# Nanobody variants against a helical face of PhoU

A phenylalanine on one helix of the target lay at the centre of this site, ringed by nanobody side chains. The target was the phosphate transport system regulatory protein PhoU from Spirochaetia.

Target sequence: MIQKQLDELKEHVSLMARRAEAILDMALETLEKREETLFQKTVSMDRELNAMEIQMDEKCMRLLALQEPFALDFRYIFSAIKTTRDLERIGDESKTIARWSLRLPGGQVSEDLRELASKAREALKEAAQALVNSDLDAANKVLQLELEVDAIEEKILEVSTDISLALIVRAMERIGDLSTNIAENVIFSVKAQDIRHST

Starting nanobody: QVQLVESGGGLVQAGGSLRLSCAASGFIPKIIFTGWYRQAPGKQRELVAAISGFNTIEYADFVKGRFTISRGNAKNTVYLQMNSLSVEDTAVYYCATLVFFPQTLNLVDYWGQGTQVTVSS

This is the structural model for those sequences.
């Protein structure tokens, strides 16, 4: 009975991860096209993700209230709470990208900004893969990608004084950070028990 | 090279308390988690408690609220506060840290030499 409830939590977390990816994709399309309708779509999709996070919180709280603390696998339930909060924050940061894209000064999106966007998007993809499949290789890739995201962010901010660009770039870096949190939680959940057998 | 040093073990009467500390030294670019493990004679090593770099905490079921893992303000130090100790807690306690190395893109676990905890009745 409890295993079925845990499987449902895993399924909802997976759905939230896919929704976060879709929200970021919409925000990045908004950055390229700079259309108000794409921004409004991003906002709508983020509201849906926020509602999913609230539903997950309520489900987790009910499970914790119905069981003896030591009779449950609290590790996954607490991990799910933290992970769904990080996914919701990725949605919020994606909305920030879309919002400030509409105010970005004219001209093409720079090559560096496209590279940053690409690396942040890839970090989220690998974090979602790690989360859904307990994929340690994907999680390790997220840690690598975050190093690249940080370096590109620093490069852009070193030479730019535009406030809209700075907010967009920082939001992309925060998506990388949040993806790292998700990946590290996956590594922790798998490896904390496993390394007890190391010599 | 990362090195871990445990301290705070010793002899204590049942019902008593001990605080173990784990100090990490060397080049430590990114700690994924630090954990306390224990091994009693003739038994396999088992997880006691672990804390991630983002303060997610896991306790073994046998802890039952008696132990608290925490991160110190001191550089790379992790504590295990052990209260309400019983004879069953007698073991060598090891600190272990999983570290990510960006230059080699590897996850590597490091272990201390252990500290003895003995609980007398």
């Amino acid at each position: 009975m409890i295993q079925k409830q845990l499987d449902e939590l895993k399924e909802h977390v997976s759905l939230m991860a896919r929704r976060a990816e879709a929200i970021l994709d919409m925000a990045l399309e908004t950055l390229e096209k700079r259309e108000e309708t794409l921004f409004q779509k991003t906002v709508s999709m983020d509201r849906e993700l926020n509602a999913m996070e609230i539903q997950m919180d309520e489900k987790c709280m009910r499970l914790l209230a119905l069981q003896e603390p030591f009779a449950l696998d609290f590790r996954y339930i607490f991990s799910a709470i933290k992970t769904t909060r990080d996914l919701e924050r990725i949605g919020d940061e994606s909305k920030t990208i879309a919002r400030w894209s509409l105010r970005l000064p004219g001209g093409q999106v720079s090559e560096d900004l496209r590279e940053l966007a690409s690396k942040a998007r890839e970090a989220l993809k690998e974090a979602a893969q790690a989360l859904v499949n307990s994929d340690l290789d994907a999680a390790n890739k997220v840690l690598q990608l975050e190093l690249e995201v940080d370096a590109i962010e620093e490069k852009i901010l070193e030479v730019s004084t535009d406030i809209s660009l700075a907010l967009i770039v920082r939001a992309m870096e925060r998506i990388g950070d949040l993806s790292t949190n998700i990946a590290e939680n996956v590594i922790f959940s798998v490896k904390a028990q496993d390394i007890r057998h190391s010599t | 090279q990362v090195q871990l040093v445990e301290s705070g073990g010793g002899l204590v009467q049942a019902g008593g308390s001990l605080r173990l500390s784990c100090a990490a030294s060397g080049f430590i670019p990114k700690i994924i988690f630090t954990g306390w493990y224990r091994q009693a004679p003739g038994k396999q090593r088992e997880l006691v408690a672990a804390i991630s770099g983002f303060n997610t905490i896991e306790y073994a079921d046998f802890v039952k609220g008696r132990f608290t893992i925490s991160r110190g303000n001191a550089k790379n130090t992790v504590y295990l506060q052990m209260n309400s100790l019983s004879v069953e807690d007698t073991a060598v306690y090891y600190c272990a840290t999983l570290v990510f190395f960006p230059q080699t893109l590897n996850l590597v676990d490091y272990w201390g030499q252990g500290t003895q905890v003995t609980v007398s009745s």

All structures and binding effects described here were computed, and none was measured. Numbering runs sequentially along each chain and follows no antibody scheme.

That phenylalanine, target Phe188, faced the binder's CDR1 and CDR2 loops, while CDR3 reached across to target Leu143, Gln144 and Leu147. Each variant was built on and compared with the baseline, meaning the best design up to that point.

## 1. F33I

The binder was changed by F33I, and predicted binding was impaired. In CDR1, Phe33 had rested against target Phe188, Lys191, Ala192 and Ile195. The variant could not be placed reliably, so its contacts were unknown, but a smaller, branched side chain probably could not span that patch.

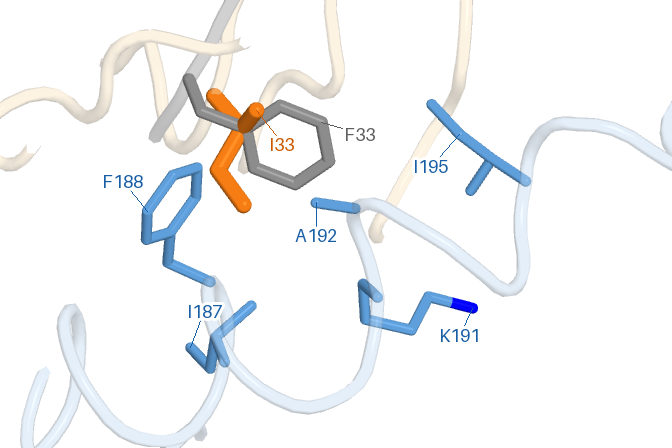
F33I laid onto the baseline pose, with the old side chain gray, the new one orange, and target residues including Phe188, Lys191 and Ile195 blue. Here and below, any dashes link polar atoms that lie close in one sampled model; the text follows the consensus of the predictions, so the two can differ.

## 2. F54Q

Variant F54Q, modelled against the target, showed a large gain in affinity. Phe54 in CDR2 had lain against the polar target residues Asn181 and Glu184. Glutamine kept the Asn181 contact and hydrogen-bonded to target Lys82, Glu184 and the Asn181 backbone. Its amide presumably satisfied polar groups that the ring could only cover. This variant became the baseline.

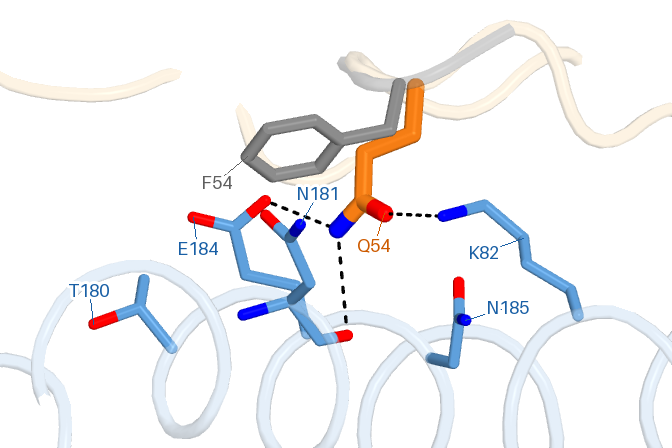
F54Q beside target Lys82, Asn181 and Glu184.

## 3. E58Y and F100V

With E58Y and F100V swapped in, the nanobody ended up a much weaker predicted binder. Glu58 in CDR2 had touched target Arg75 and Phe188 and hydrogen-bonded to Gln193, whereas tyrosine kept only Arg75. In CDR3, Phe100 had met target Asn140 and Leu143, but valine merely grazed Leu143, and binder Pro102 left target Leu147. Either mutation could have been responsible, and neither was kept.

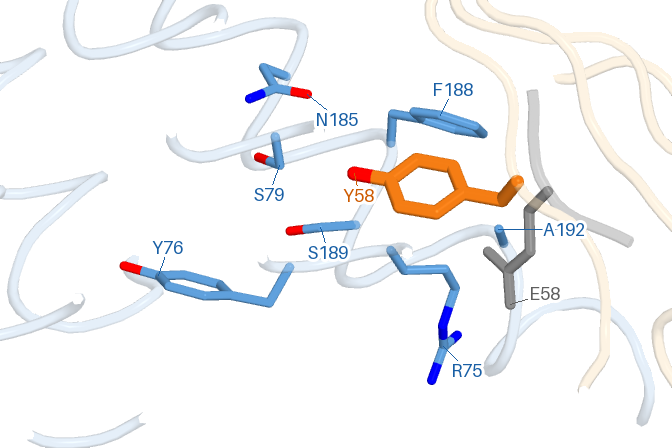
E58Y near target Arg75, Ser79 and Phe188.

## 4. D109W

What D109W did to computed binding was reduce it sharply. Asp109 in CDR3 had touched target Ile195 and hydrogen-bonded to Ser198. Tryptophan lay against target Lys191, Ile195 and Ser198 without that bond. Nearby contacts shifted, with binder Phe33 losing target Ile195, which suggested that the bulky ring disturbed its neighbours.

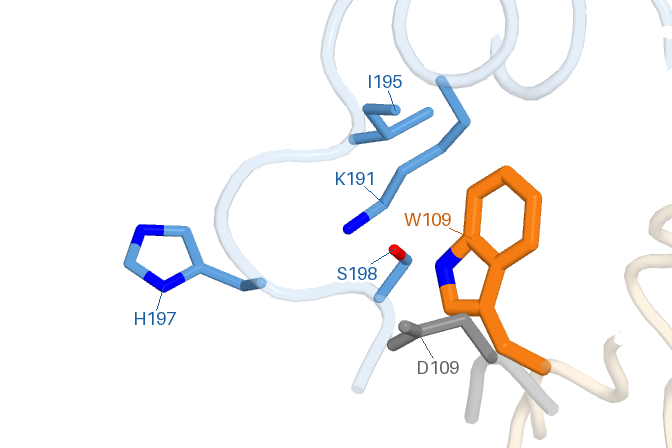
D109W among target Lys191, Ile195 and Ser198.

## 5. E58K

The E58K variant was expected to bind more weakly than the baseline. Lysine stayed against target Phe188 but lost the Arg75 contact and the hydrogen bond to Gln193. A positive charge beside the target's arginine was a plausible cause.

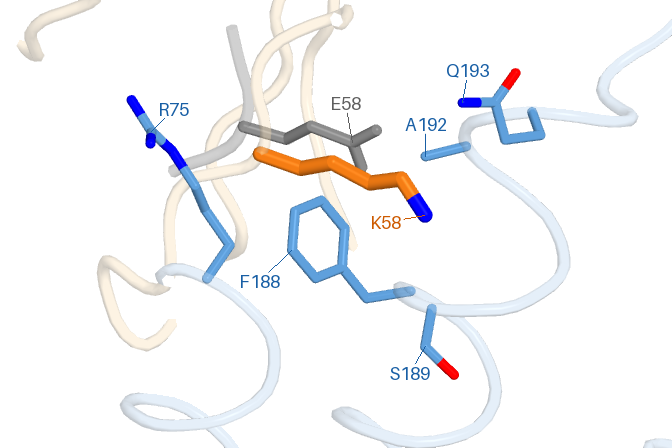
E58K with target Arg75, Phe188 and Gln193.

## 6. F100V and D109I

The binder received F100V and D109I, and a severe impairment of predicted binding followed. Val100 again scarcely reached target Leu143, and binder Pro102 again lost target Leu147. Ile109 kept target Ile195 but could not hydrogen-bond to Ser198. The cost could not be divided between these CDR3 mutations.

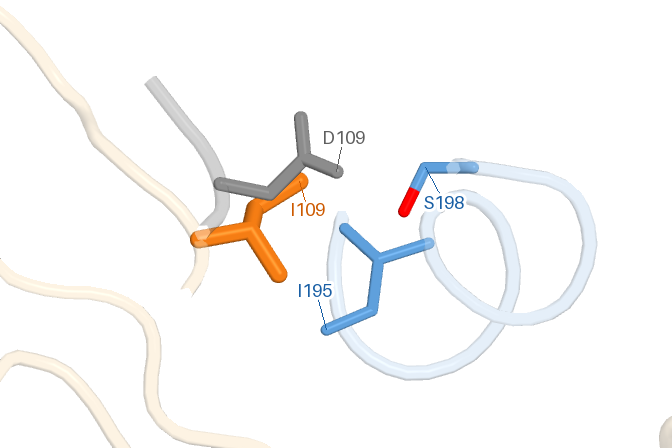
D109I next to target Ile195 and Ser198.

## 7. I51V and F100M

The variant with I51V and F100M, modelled against the target, showed a large loss in affinity. Position 51 in CDR2 only brushed target Phe188 with either side chain. Met100 held target Leu143 but not Asn140, and binder Pro102 came away from target Leu147. The contacts hinted that a flexible chain could not replace the ring, although this pair did not isolate the effect.

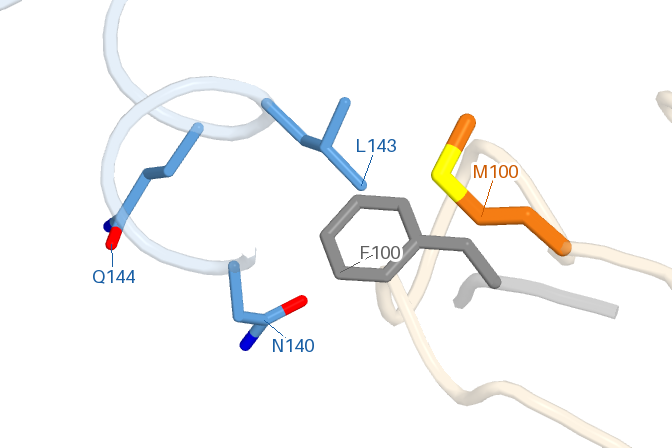
F100M facing target Asn140, Leu143 and Gln144.

## 8. T56L

Swapping in T56L made the nanobody a stronger predicted binder. Thr56 in CDR2 had touched only target Phe188, while leucine also reached Ser79, Lys82 and Asn185. The longer nonpolar side chain apparently filled space between the target helices, outweighing lost hydrogen bonds such as that from binder Gln54 to target Lys82. T56L joined the baseline.

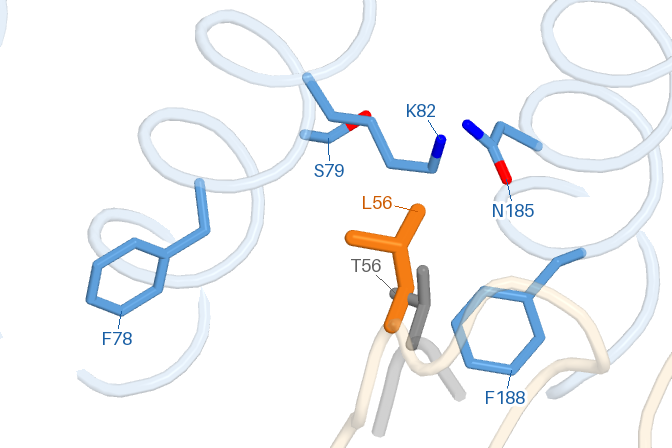
T56L among target Ser79, Lys82, Asn185 and Phe188.

## 9. L105Q

Relative to the baseline, L105Q did essentially nothing to computed binding. Leucine and glutamine both leaned on target Gln144, so this CDR3 position seemed to tolerate polar and nonpolar side chains of similar size. Leu105 was retained.

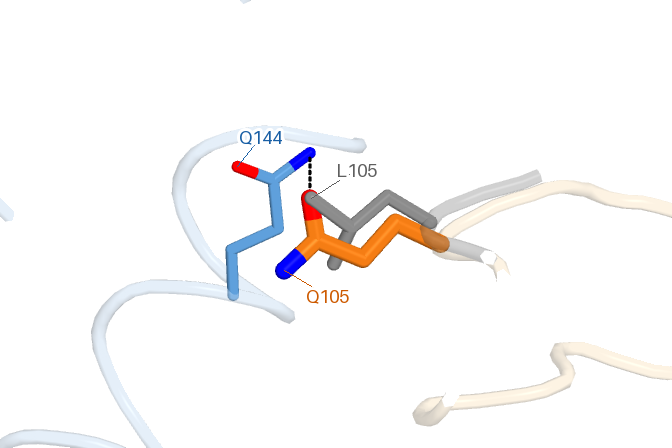
L105Q alongside target Gln144.

## 10. D109V

The D109V variant was predicted to show weaker binding than the baseline. Valine preserved the contact with target Ile195 but gave up the hydrogen bond to Ser198, as tryptophan and isoleucine had. Binder Trp111 gained a bond to that serine, which apparently did not compensate.

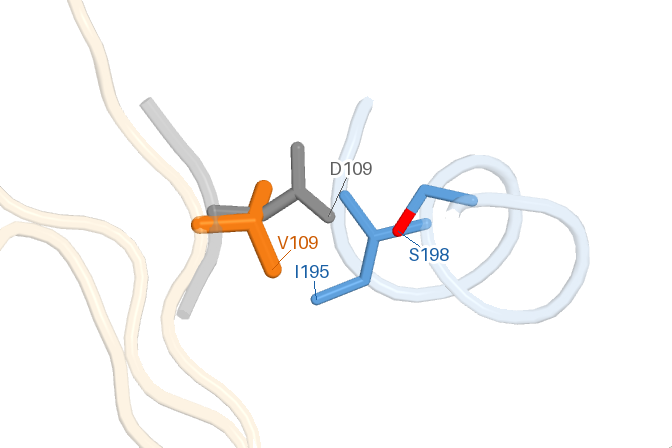
D109V near target Ile195 and Ser198.

## 11. L56V

The binder was altered by L56V, and modelled binding suffered. Valine still touched target Lys82 and Phe188 but fell short of Ser79 and Asn185. Since valine is shaped much like the original threonine, leucine's advantage probably depended on reach as well as nonpolar character.

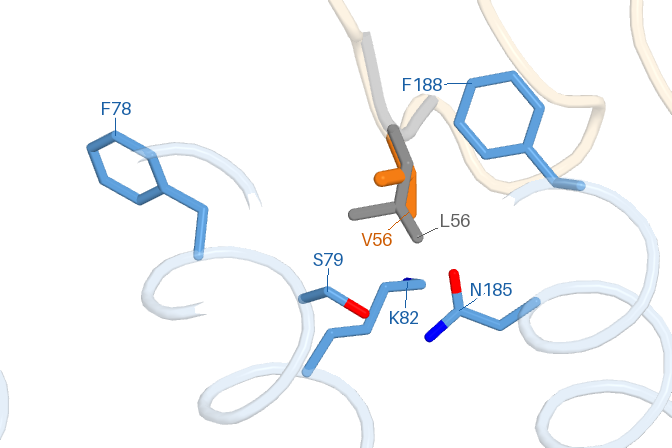
L56V with target Ser79, Lys82, Asn185 and Phe188.

## 12. I32N

Variant I32N, assessed against the target, gave a steep loss in predicted affinity. Ile32 in CDR1 had nestled against target Glu184 and Ile187. No dependable structure of the complex emerged for asparagine, so the likely cause, a polar amide facing nonpolar Ile187, remained an inference.

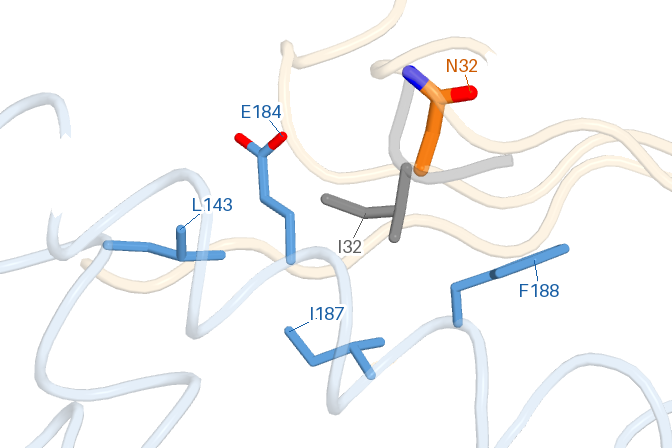
I32N laid onto the baseline pose, near target Leu143, Glu184 and Ile187.

## 13. L107H

With L107H in place, the nanobody ended up a weaker binder in the prediction. Leu107 in CDR3 had contacted target Asn140 and Ile187. Histidine kept Ile187 and hydrogen-bonded to Asn140, while binder Ile32 lost target Glu184. The new bond may not have paid for putting a polar ring beside Ile187.

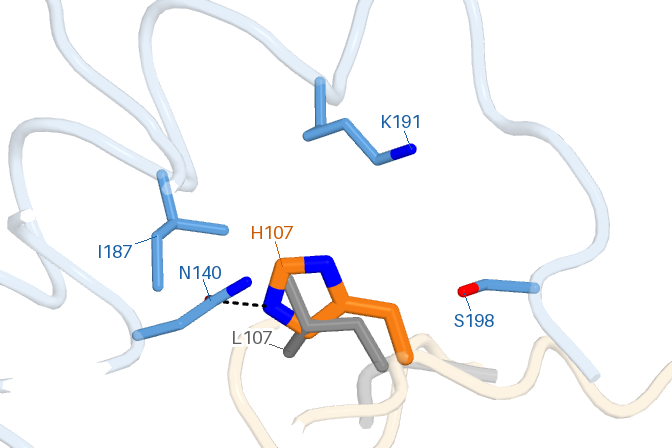
L107H beside target Asn140, Ile187 and Lys191.

## 14. S52Q

What S52Q did to modelled binding was reduce it greatly. Ser52 in CDR2 had sat directly against target Phe188. The variant's placement was too uncertain to read contacts from, but there may simply have been no room for glutamine.

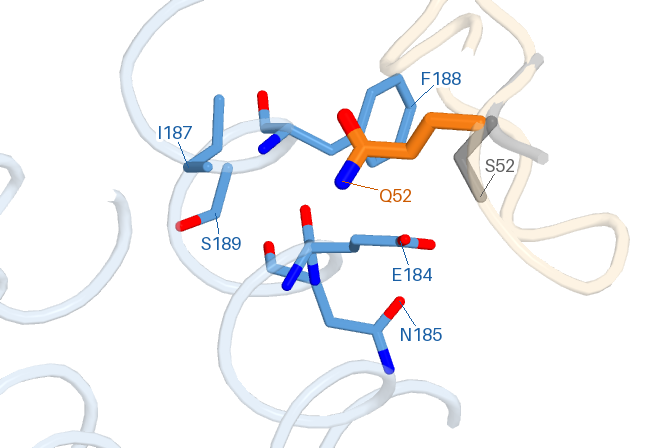
S52Q laid onto the baseline pose, by target Glu184, Asn185 and Phe188.

## 15. G53R and F101D

The variant carrying G53R and F101D was expected to bind more strongly than the baseline. Gly53 in CDR2 had made no lasting contact, whereas arginine formed a salt bridge with target Glu184. Position 101 in CDR3 had no consistent partner before or after, although neighbouring Phe100 gained target Gln144 and Leu147. The salt bridge was the most direct explanation, but Asp101 might have helped by reshaping its loop. Both mutations were carried forward.

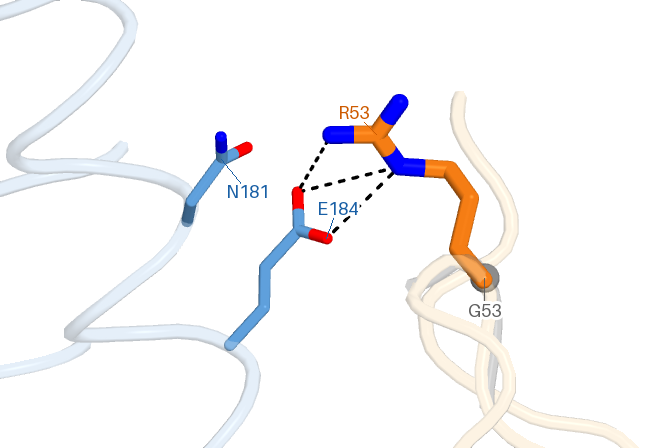
G53R with target Asn181 and Glu184.

## 16. I32W

The binder was changed by I32W, and predicted binding was heavily impaired. Tryptophan kept target Glu184 and reached Leu143 and Thr180, but lost Ile187. Together with I32N, this suggested that the position needed a side chain both nonpolar and compact.

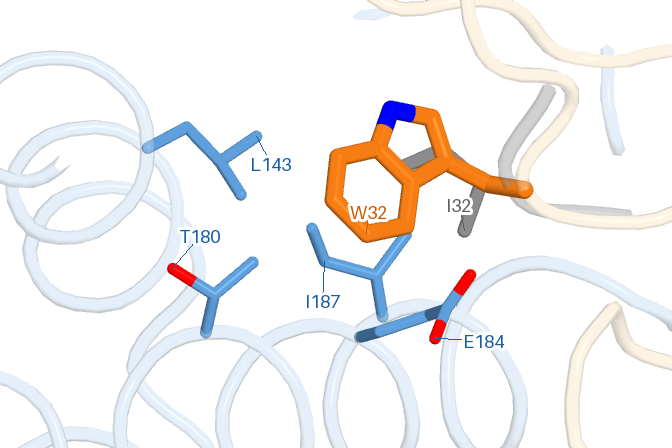
I32W among target Leu143, Thr180, Glu184 and Ile187.

## 17. I51V

Variant I51V, modelled against the target, showed no appreciable change in affinity and was not kept. Both side chains only skimmed target Phe188. Although the baseline had since changed, this pointed to F100M as the likely source of the loss in variant 7.

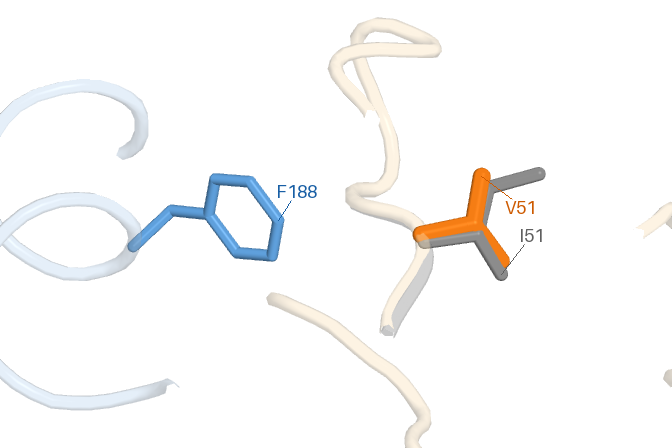
I51V next to target Phe188.

## The resulting design

The best design carried G53R, F54Q, T56L and F101D. It was predicted to bind far better than the start, and its interface was modelled with confidence.

Final sequence: QVQLVESGGGLVQAGGSLRLSCAASGFIPKIIFTGWYRQAPGKQRELVAAISRQNLIEYADFVKGRFTISRGNAKNTVYLQMNSLSVEDTAVYYCATLVFDPQTLNLVDYWGQGTQVTVSS

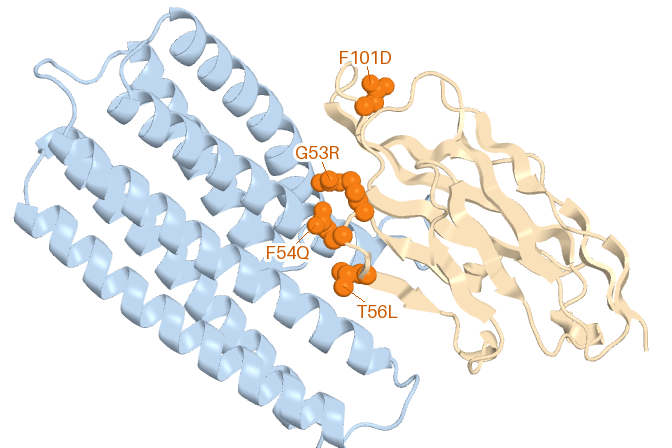
The whole final complex, with the target pale blue, the binder pale orange, and the side chains that differ from the start as orange spheres.

## What this target wants from a binder

Around target Phe188, the predictions favored closely fitted binder side chains: an aromatic ring at 33, a small residue at 52, and leucine at 56 for its reach toward target Ser79 and Asn185. Beside target Ile187 they favored the aliphatic Ile32 and Leu107, and against target Leu143 the ring of Phe100, though position 100 was only ever changed alongside another.

At the polar edges they favored complementary partners. Binder Gln54 hydrogen-bonded to target Asn181 and Glu184, and binder Glu58 paired with target Arg75. Binder Lys30 and Arg53 formed salt bridges with Glu184, although Lys30 was never varied and Arg53 arrived together with Asp101. Aspartate was preferred at 109, but its hydrogen bond to target Ser198 was absent from the final model, so that bond may not be the whole reason.

The changes to avoid, by these predictions, were extra bulk at binder positions 32 and 52, polar groups at 32 and 107, a shorter side chain at 56, positive charge at 58, hydrophobic residues at 109, and removal of the rings at 33 and 100. Positions 51 and 105 tolerated the substitutions tried.